Reading a nanobody interface with HPr

The starting design was a 119-residue nanobody that sat across helices and adjoining loops of the phosphocarrier protein HPr from Bacillota.

HPr sequence: MEKNSVVKQKVVVANKTGLHARPASMFVEMAKKYDADIKVVKDSQEINAKSIIGLMSLGIDQNTEITILAKGADASQAVDALVGLIEDKFGEKN

Starting nanobody: EVQLLESGGGEVQPGGSLRLSCAASGFTISGDIMSWYRQAPGKQREWVSVIFTNGRTYYAESVKGRFTISRDNAKNTLYLQMSSLRAEDTAVYYCAKDDPDSEDGLEYWGQGTLVTVKP

All structures and shifts in binding described here were computed, not measured. Numbering runs sequentially along each chain, without an antibody scheme, and residues are the nanobody's unless marked as HPr's.

In CDR2, F52 lay against HPr M30, G84, L85 and D88, while T53 and N54 hydrogen-bonded to that aspartate. In CDR1, D32 paired with HPr K93, and I33 rested on HPr F90 and G91. CDR3 offered D98 and E107 to HPr R22, and framework W47 leaned on HPr K33.

The first mutant was Y58W+P100S. Y58 had touched HPr D80 and A81, and P100 had lain against HPr R22, P23, M26 and F90 through E92. Predicted binding deteriorated sharply versus the start. No reliable pose emerged, so extra bulk and a looser loop were only possible explanations.

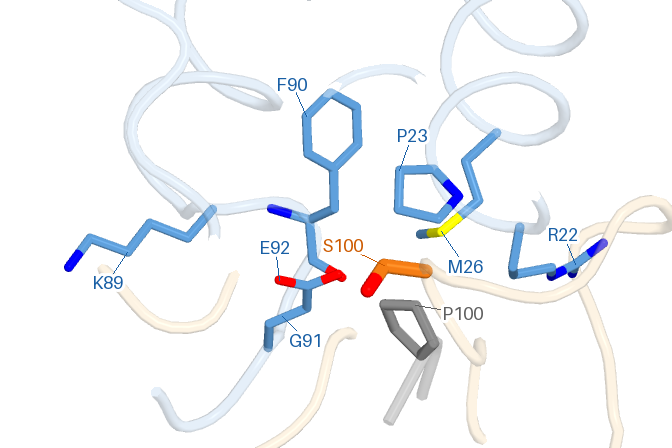
P100S overlaid on the earlier pose near HPr R22, M26 and F90, with the old side chain gray, the new one orange and the target blue. Throughout, dashed lines are the polar contacts of just the one model drawn; the description keeps to bonds found in a majority of the models.

N54F+G105A changed a contact with HPr D88 and a glycine grazing HPr R22. Carrying both, the binder was predicted to be badly impaired. It could not be placed with confidence; perhaps CDR3 needed glycine's flexibility, though neither change was isolated.

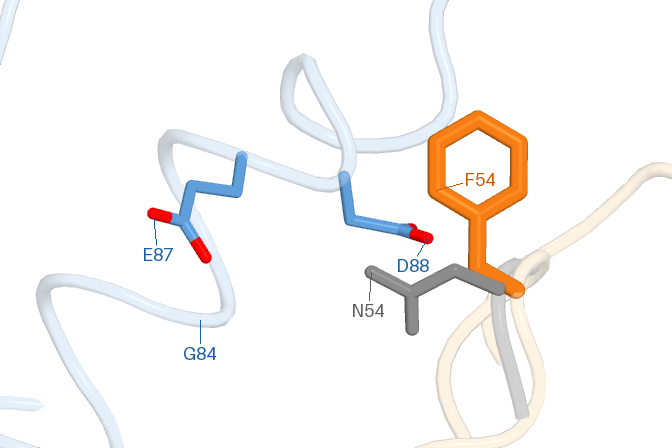
N54F beside HPr G84, E87 and D88.

F52M+N54Y replaced two residues touching HPr D88. One would expect this mutant to bind far more weakly than the start. Its pose was uncertain, possibly because flexible methionine substituted poorly for a flat ring.

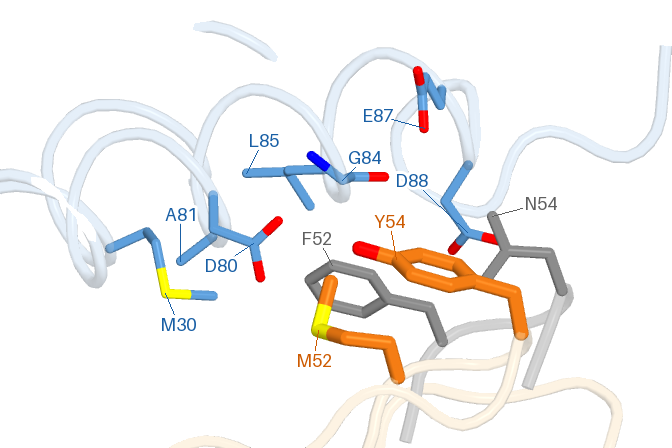
F52M+N54Y near HPr M30, L85 and D88.

I29V+F52Y altered a CDR1 residue without lasting contacts and the ring on HPr M30 and L85. The modelled complex strengthened, and this became the template, the design used for subsequent changes. Y52 kept the packing and added a hydrogen bond to the backbone of HPr A81, although P100 lost some contacts. Since V29 still made no lasting contact, the new hydroxyl was the likelier cause.

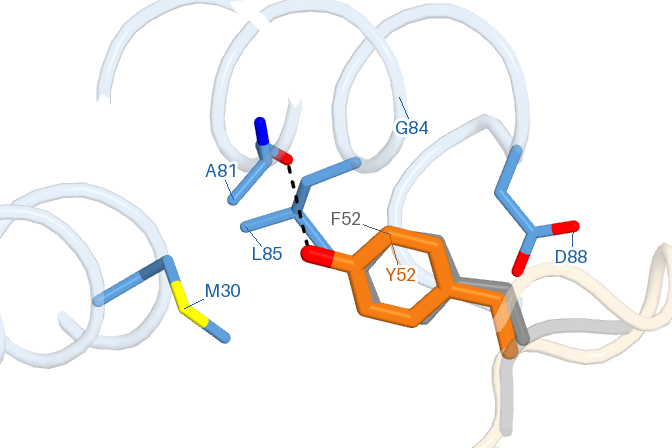
F52Y among HPr M30, A81, G84, L85 and D88.

Y52Q+E103L changed that tyrosine and a CDR3 glutamate brushing HPr A21 and R22. Computed binding fell far below the template's, with no dependable pose. Glutamine can hydrogen-bond, but presumably could not replace the ring's packing surface.

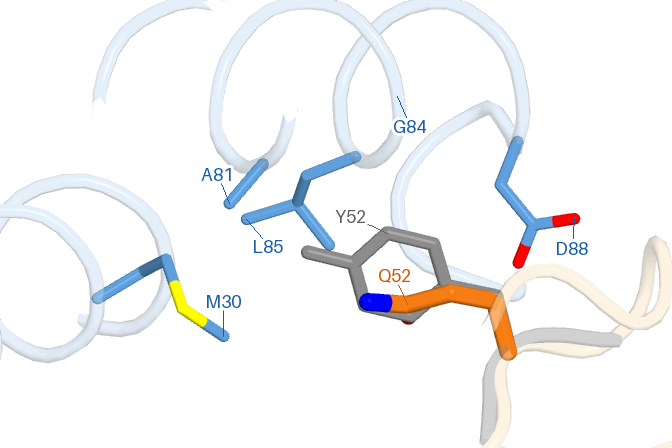
Y52Q overlaid on the earlier pose near HPr M30, A81 and L85.

Y52F+E103R removed the hydroxyl bonded to HPr A81 and reversed the charge beside HPr R22. The binder was predicted to be severely impaired, and its placement was unresolved. Phenylalanine had been tolerated at the start, so repulsion between R103 and HPr R22 plausibly contributed.

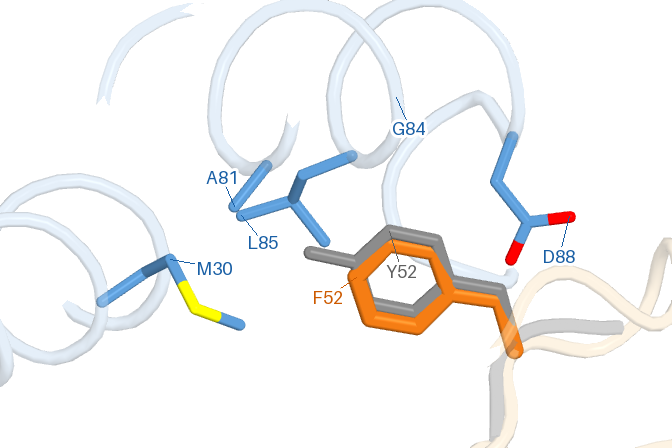
Y52F facing HPr M30, A81 and L85.

N54H+S102Y replaced an asparagine now bonded to HPr D88 through both backbone and side chain, and a serine skimming HPr R22. Weaker binding than the template's was expected. H54 traded the side-chain bond for one to the backbone of HPr G84, and Y102 found no steady partner. These contacts did not settle which change hurt.

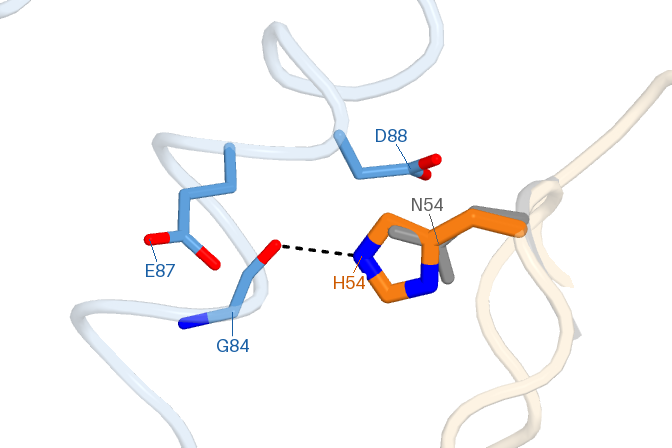
N54H next to HPr G84, E87 and D88.

D32Y+Y52F changed the partners of HPr K93 and A81. Owing to the pair, the modelled complex weakened. Y32 merely rested against the lysine, F52 packed without the hydrogen bond, and contacts with HPr F90 and M26 slipped elsewhere. Packing apparently did not make up for the lost polar interactions.

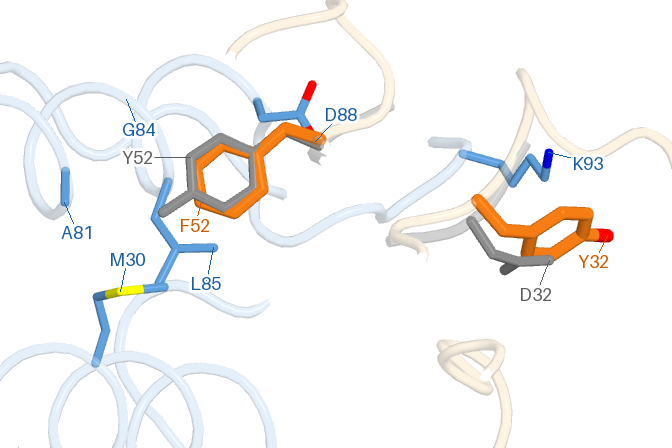
D32Y+Y52F with HPr K93, M30, A81 and L85.

Y52K+D98Q replaced the ring on HPr M30 and L85 and an aspartate salt-bridged to HPr R22. Predicted binding dropped steeply, leaving no credible pose. Putting a charge on a largely nonpolar patch while removing an ion pair was probably costly.

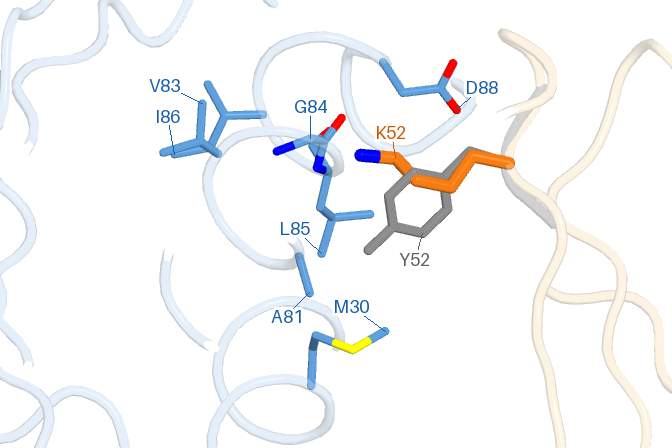
Y52K overlaid on the earlier pose near HPr M30, L85 and D88.

In G31Q+Y52H, the glycine's backbone had bonded to HPr K93, and the tyrosine to HPr A81. This binder was computed to be greatly impaired. No pose was trustworthy, but the smaller, more polar histidine may have been unable to supply tyrosine's packing and reach.

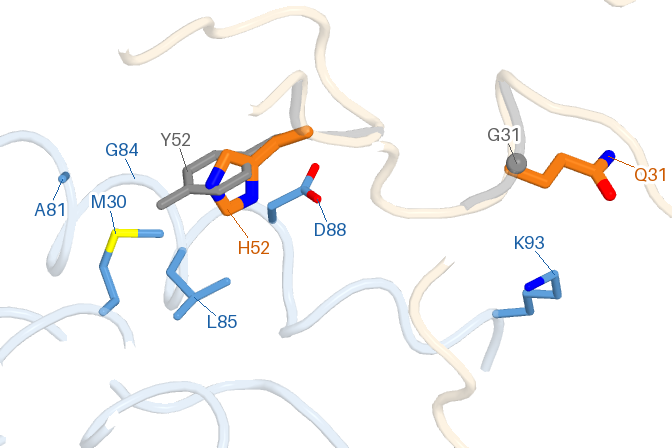
G31Q+Y52H overlaid on the earlier pose near HPr K93, M30 and A81.

N54R+S102G+G105S changed a partner of HPr D88 and two residues lightly touching HPr R22. One would expect much weaker binding than the template's. With no convincing pose, the cause stayed open, though this mutant again lacked G105.

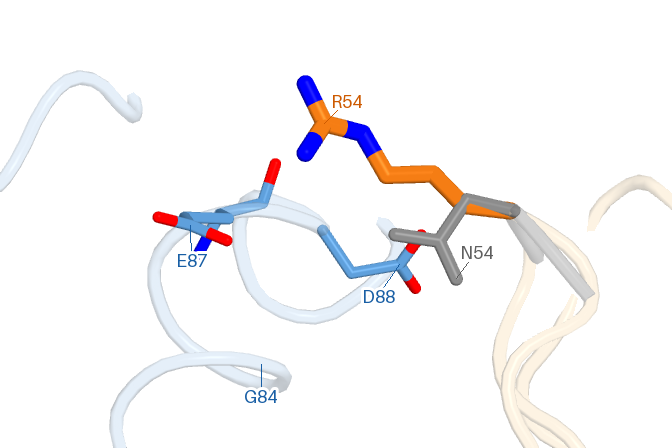
N54R overlaid on the earlier pose beside HPr G84, E87 and D88.

Y52F+N54H+E103D altered residues bonded to HPr A81 and D88, plus the glutamate near HPr R22. The predicted complex weakened greatly. F52 lost the bond to HPr A81, H54 again reached HPr G84, and D98 left HPr M26, while D103 gained contact with HPr A21 and a backbone bond to HPr R22. These modest shifts did not explain so large a loss.

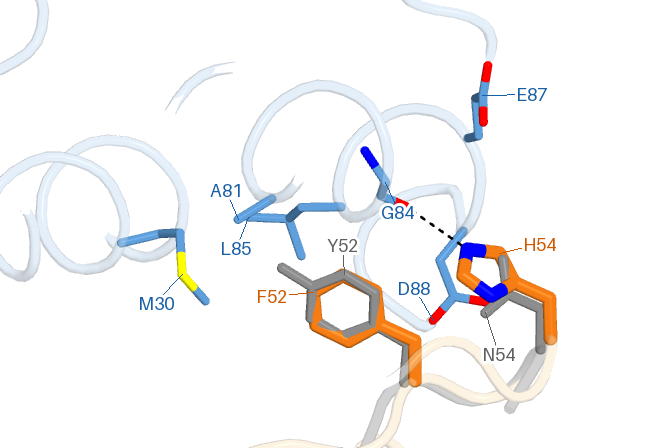
Y52F+N54H near HPr M30, A81, G84 and D88.

N54Y+Y58F+E107K changed hydrogen-bond partners of HPr D88 and D80, plus a glutamate that by now had no stable contact. Predicted binding improved, making this the template. Y54 lay on HPr G84 and D88 and bonded to the glycine's backbone, F58 kept its packing without the hydroxyl, and K107 formed a salt bridge with HPr E29. The added packing and ion pair may have outweighed R56's lost bridge to HPr E87, but no single change could be credited.

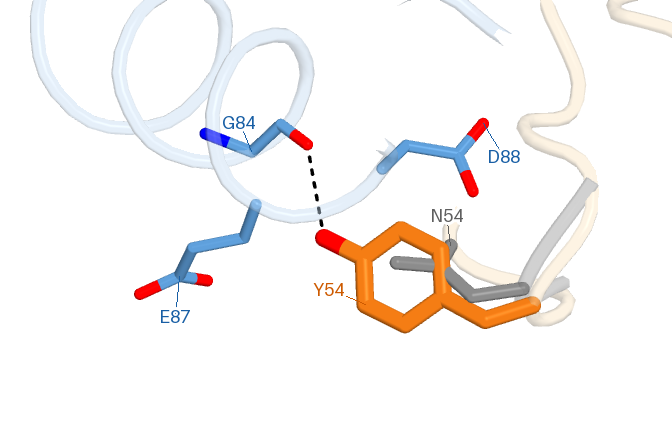
N54Y alongside HPr G84, E87 and D88.

G31D+L106A replaced the glycine bonded to HPr K93 and a CDR3 leucine without persistent contacts. Carrying these, the binder was predicted to improve, and it became the template. D31 kept the backbone bond and A106 gained no partner, so the contacts offered no explanation, though an extra acid near the lysine may have helped.

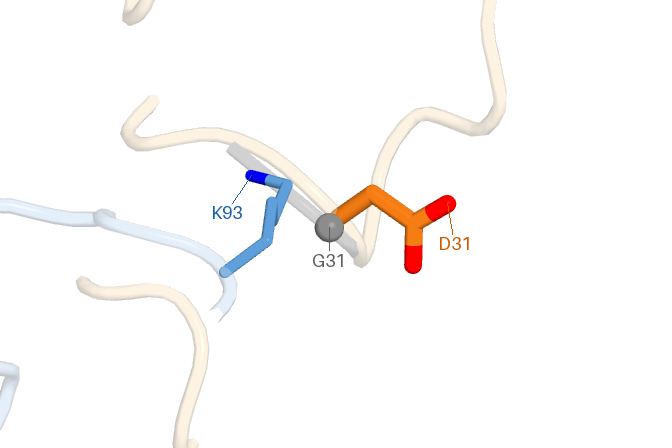
G31D beside HPr K93.

Y54N+P100K+E103D changed the ring on HPr G84, E87 and D88, a proline now just grazing HPr R22 and G91, and a glutamate backbone-bonded to HPr R22. The mutant was expected to bind about as tightly as the template, which was retained. N54 regained its side-chain bond to HPr D88, K100 made only glancing contacts, and D103 kept the backbone bond, while D31 and D32 lost their bonds to HPr K93. Gains and losses may have cancelled.

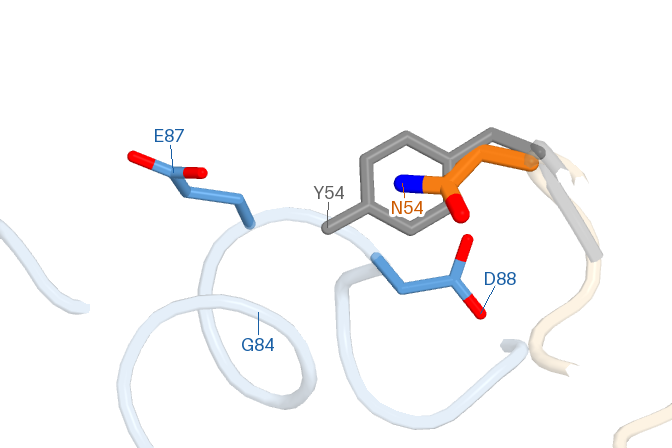
Y54N near HPr G84, E87 and D88.

D32V+T53N replaced the acid paired with HPr K93 and the threonine holding HPr D88 through backbone and side chain. The modelled complex weakened drastically and had no clear pose. Valine cannot form a salt bridge, and asparagine may not have matched threonine's geometry.

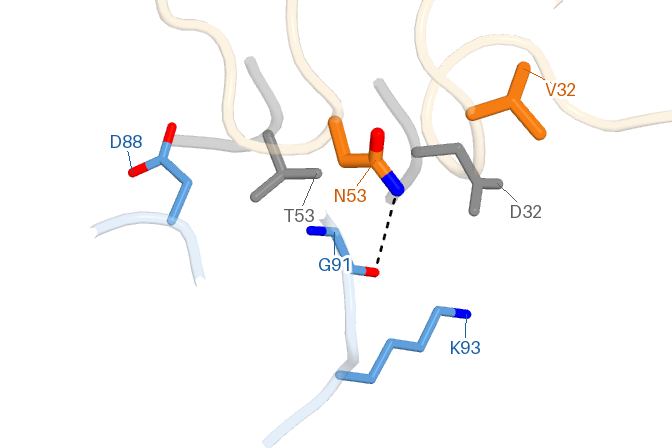
D32V+T53N with HPr D88, G91 and K93.

I33L+R56S+F58V changed residues resting on HPr F90 and G91, skimming HPr D80, G84 and E87, and covering HPr D80 and A81, respectively. Computed binding deteriorated heavily. L33 exchanged HPr G91 for M26, S56 had no regular contact, and V58 reached only HPr A81. The smaller side chains probably left too much of the helix uncovered.

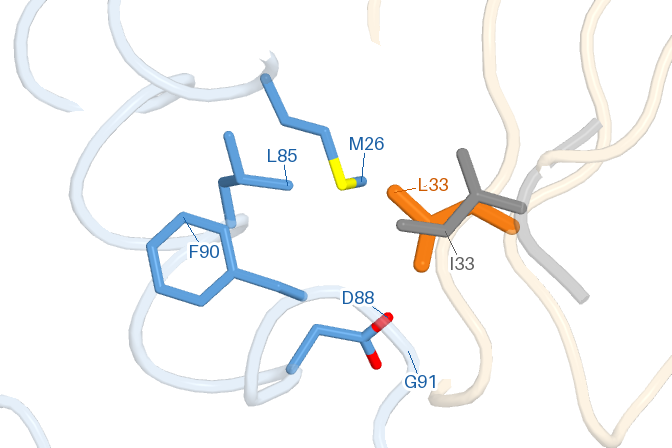
I33L among HPr M26, F90 and G91.

Y54L+D98M+P100E replaced the tyrosine bonded to HPr G84 and light contacts with HPr M26, R22 and G91. The binder was predicted to be impaired relative to the template. M98 settled on HPr M26 and E100 on HPr R22, but L54 held only HPr D88. D32's salt bridge, E103's backbone bond and I33's contact with HPr G91 also disappeared, likely outweighing the new packing.

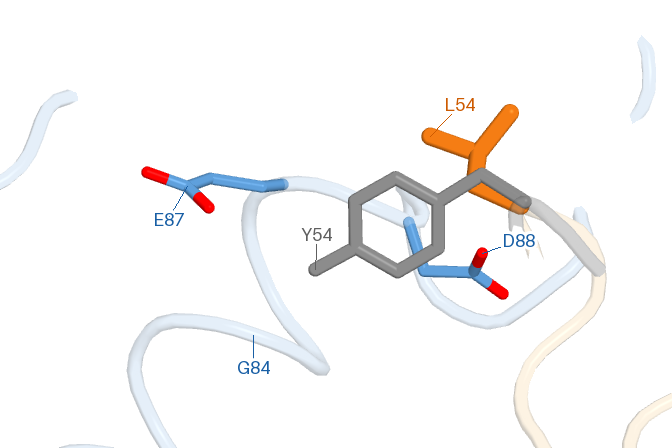
Y54L beside HPr G84, E87 and D88.

D32E+T53D lengthened the acid paired with HPr K93 and replaced the threonine bonded to HPr D88. One would expect far weaker binding than the template's. The nanobody adopted a different pose, where neither new residue kept a contact. Repulsion between D53 and HPr D88 was a plausible cause.

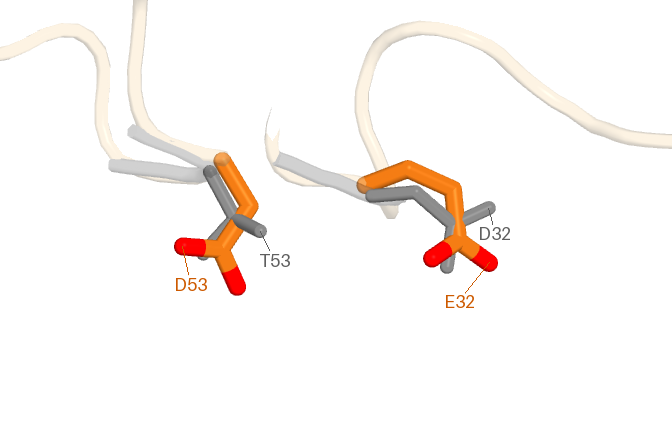
D32E+T53D with the old binder overlaid on the new pose and no HPr residue near enough to draw.

The best design overall carried I29V+G31D+F52Y+N54Y+Y58F+L106A+E107K. It had a confidently modelled interface and was predicted to bind far better than the start.

Its sequence: EVQLLESGGGEVQPGGSLRLSCAASGFTVSDDIMSWYRQAPGKQREWVSVIYTYGRTFYAESVKGRFTISRDNAKNTLYLQMSSLRAEDTAVYYCAKDDPDSEDGAKYWGQGTLVTVKP

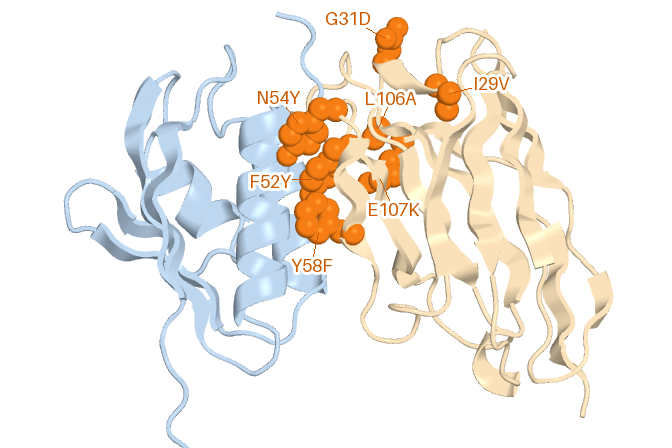
The whole final complex, with HPr pale blue, the nanobody pale orange and side chains differing from the start as orange spheres.

For this face of HPr, the predictions favored an interface centered on CDR2: tyrosine at 52 to cover HPr M30 and L85 and bond to HPr A81, threonine at 53 to hold HPr D88, and a phenyl ring at 58 over HPr D80 and A81. Position 54 accommodated tyrosine or asparagine. Around that core, they favored isoleucine at 33 on HPr F90 and G91, and complementary charges, with D32 facing HPr K93 and K107 facing HPr E29. They argued against replacing Y52 or G105, shrinking F58, or placing like charges beside HPr D88 or R22, though each warning came from mutants with several changes at once.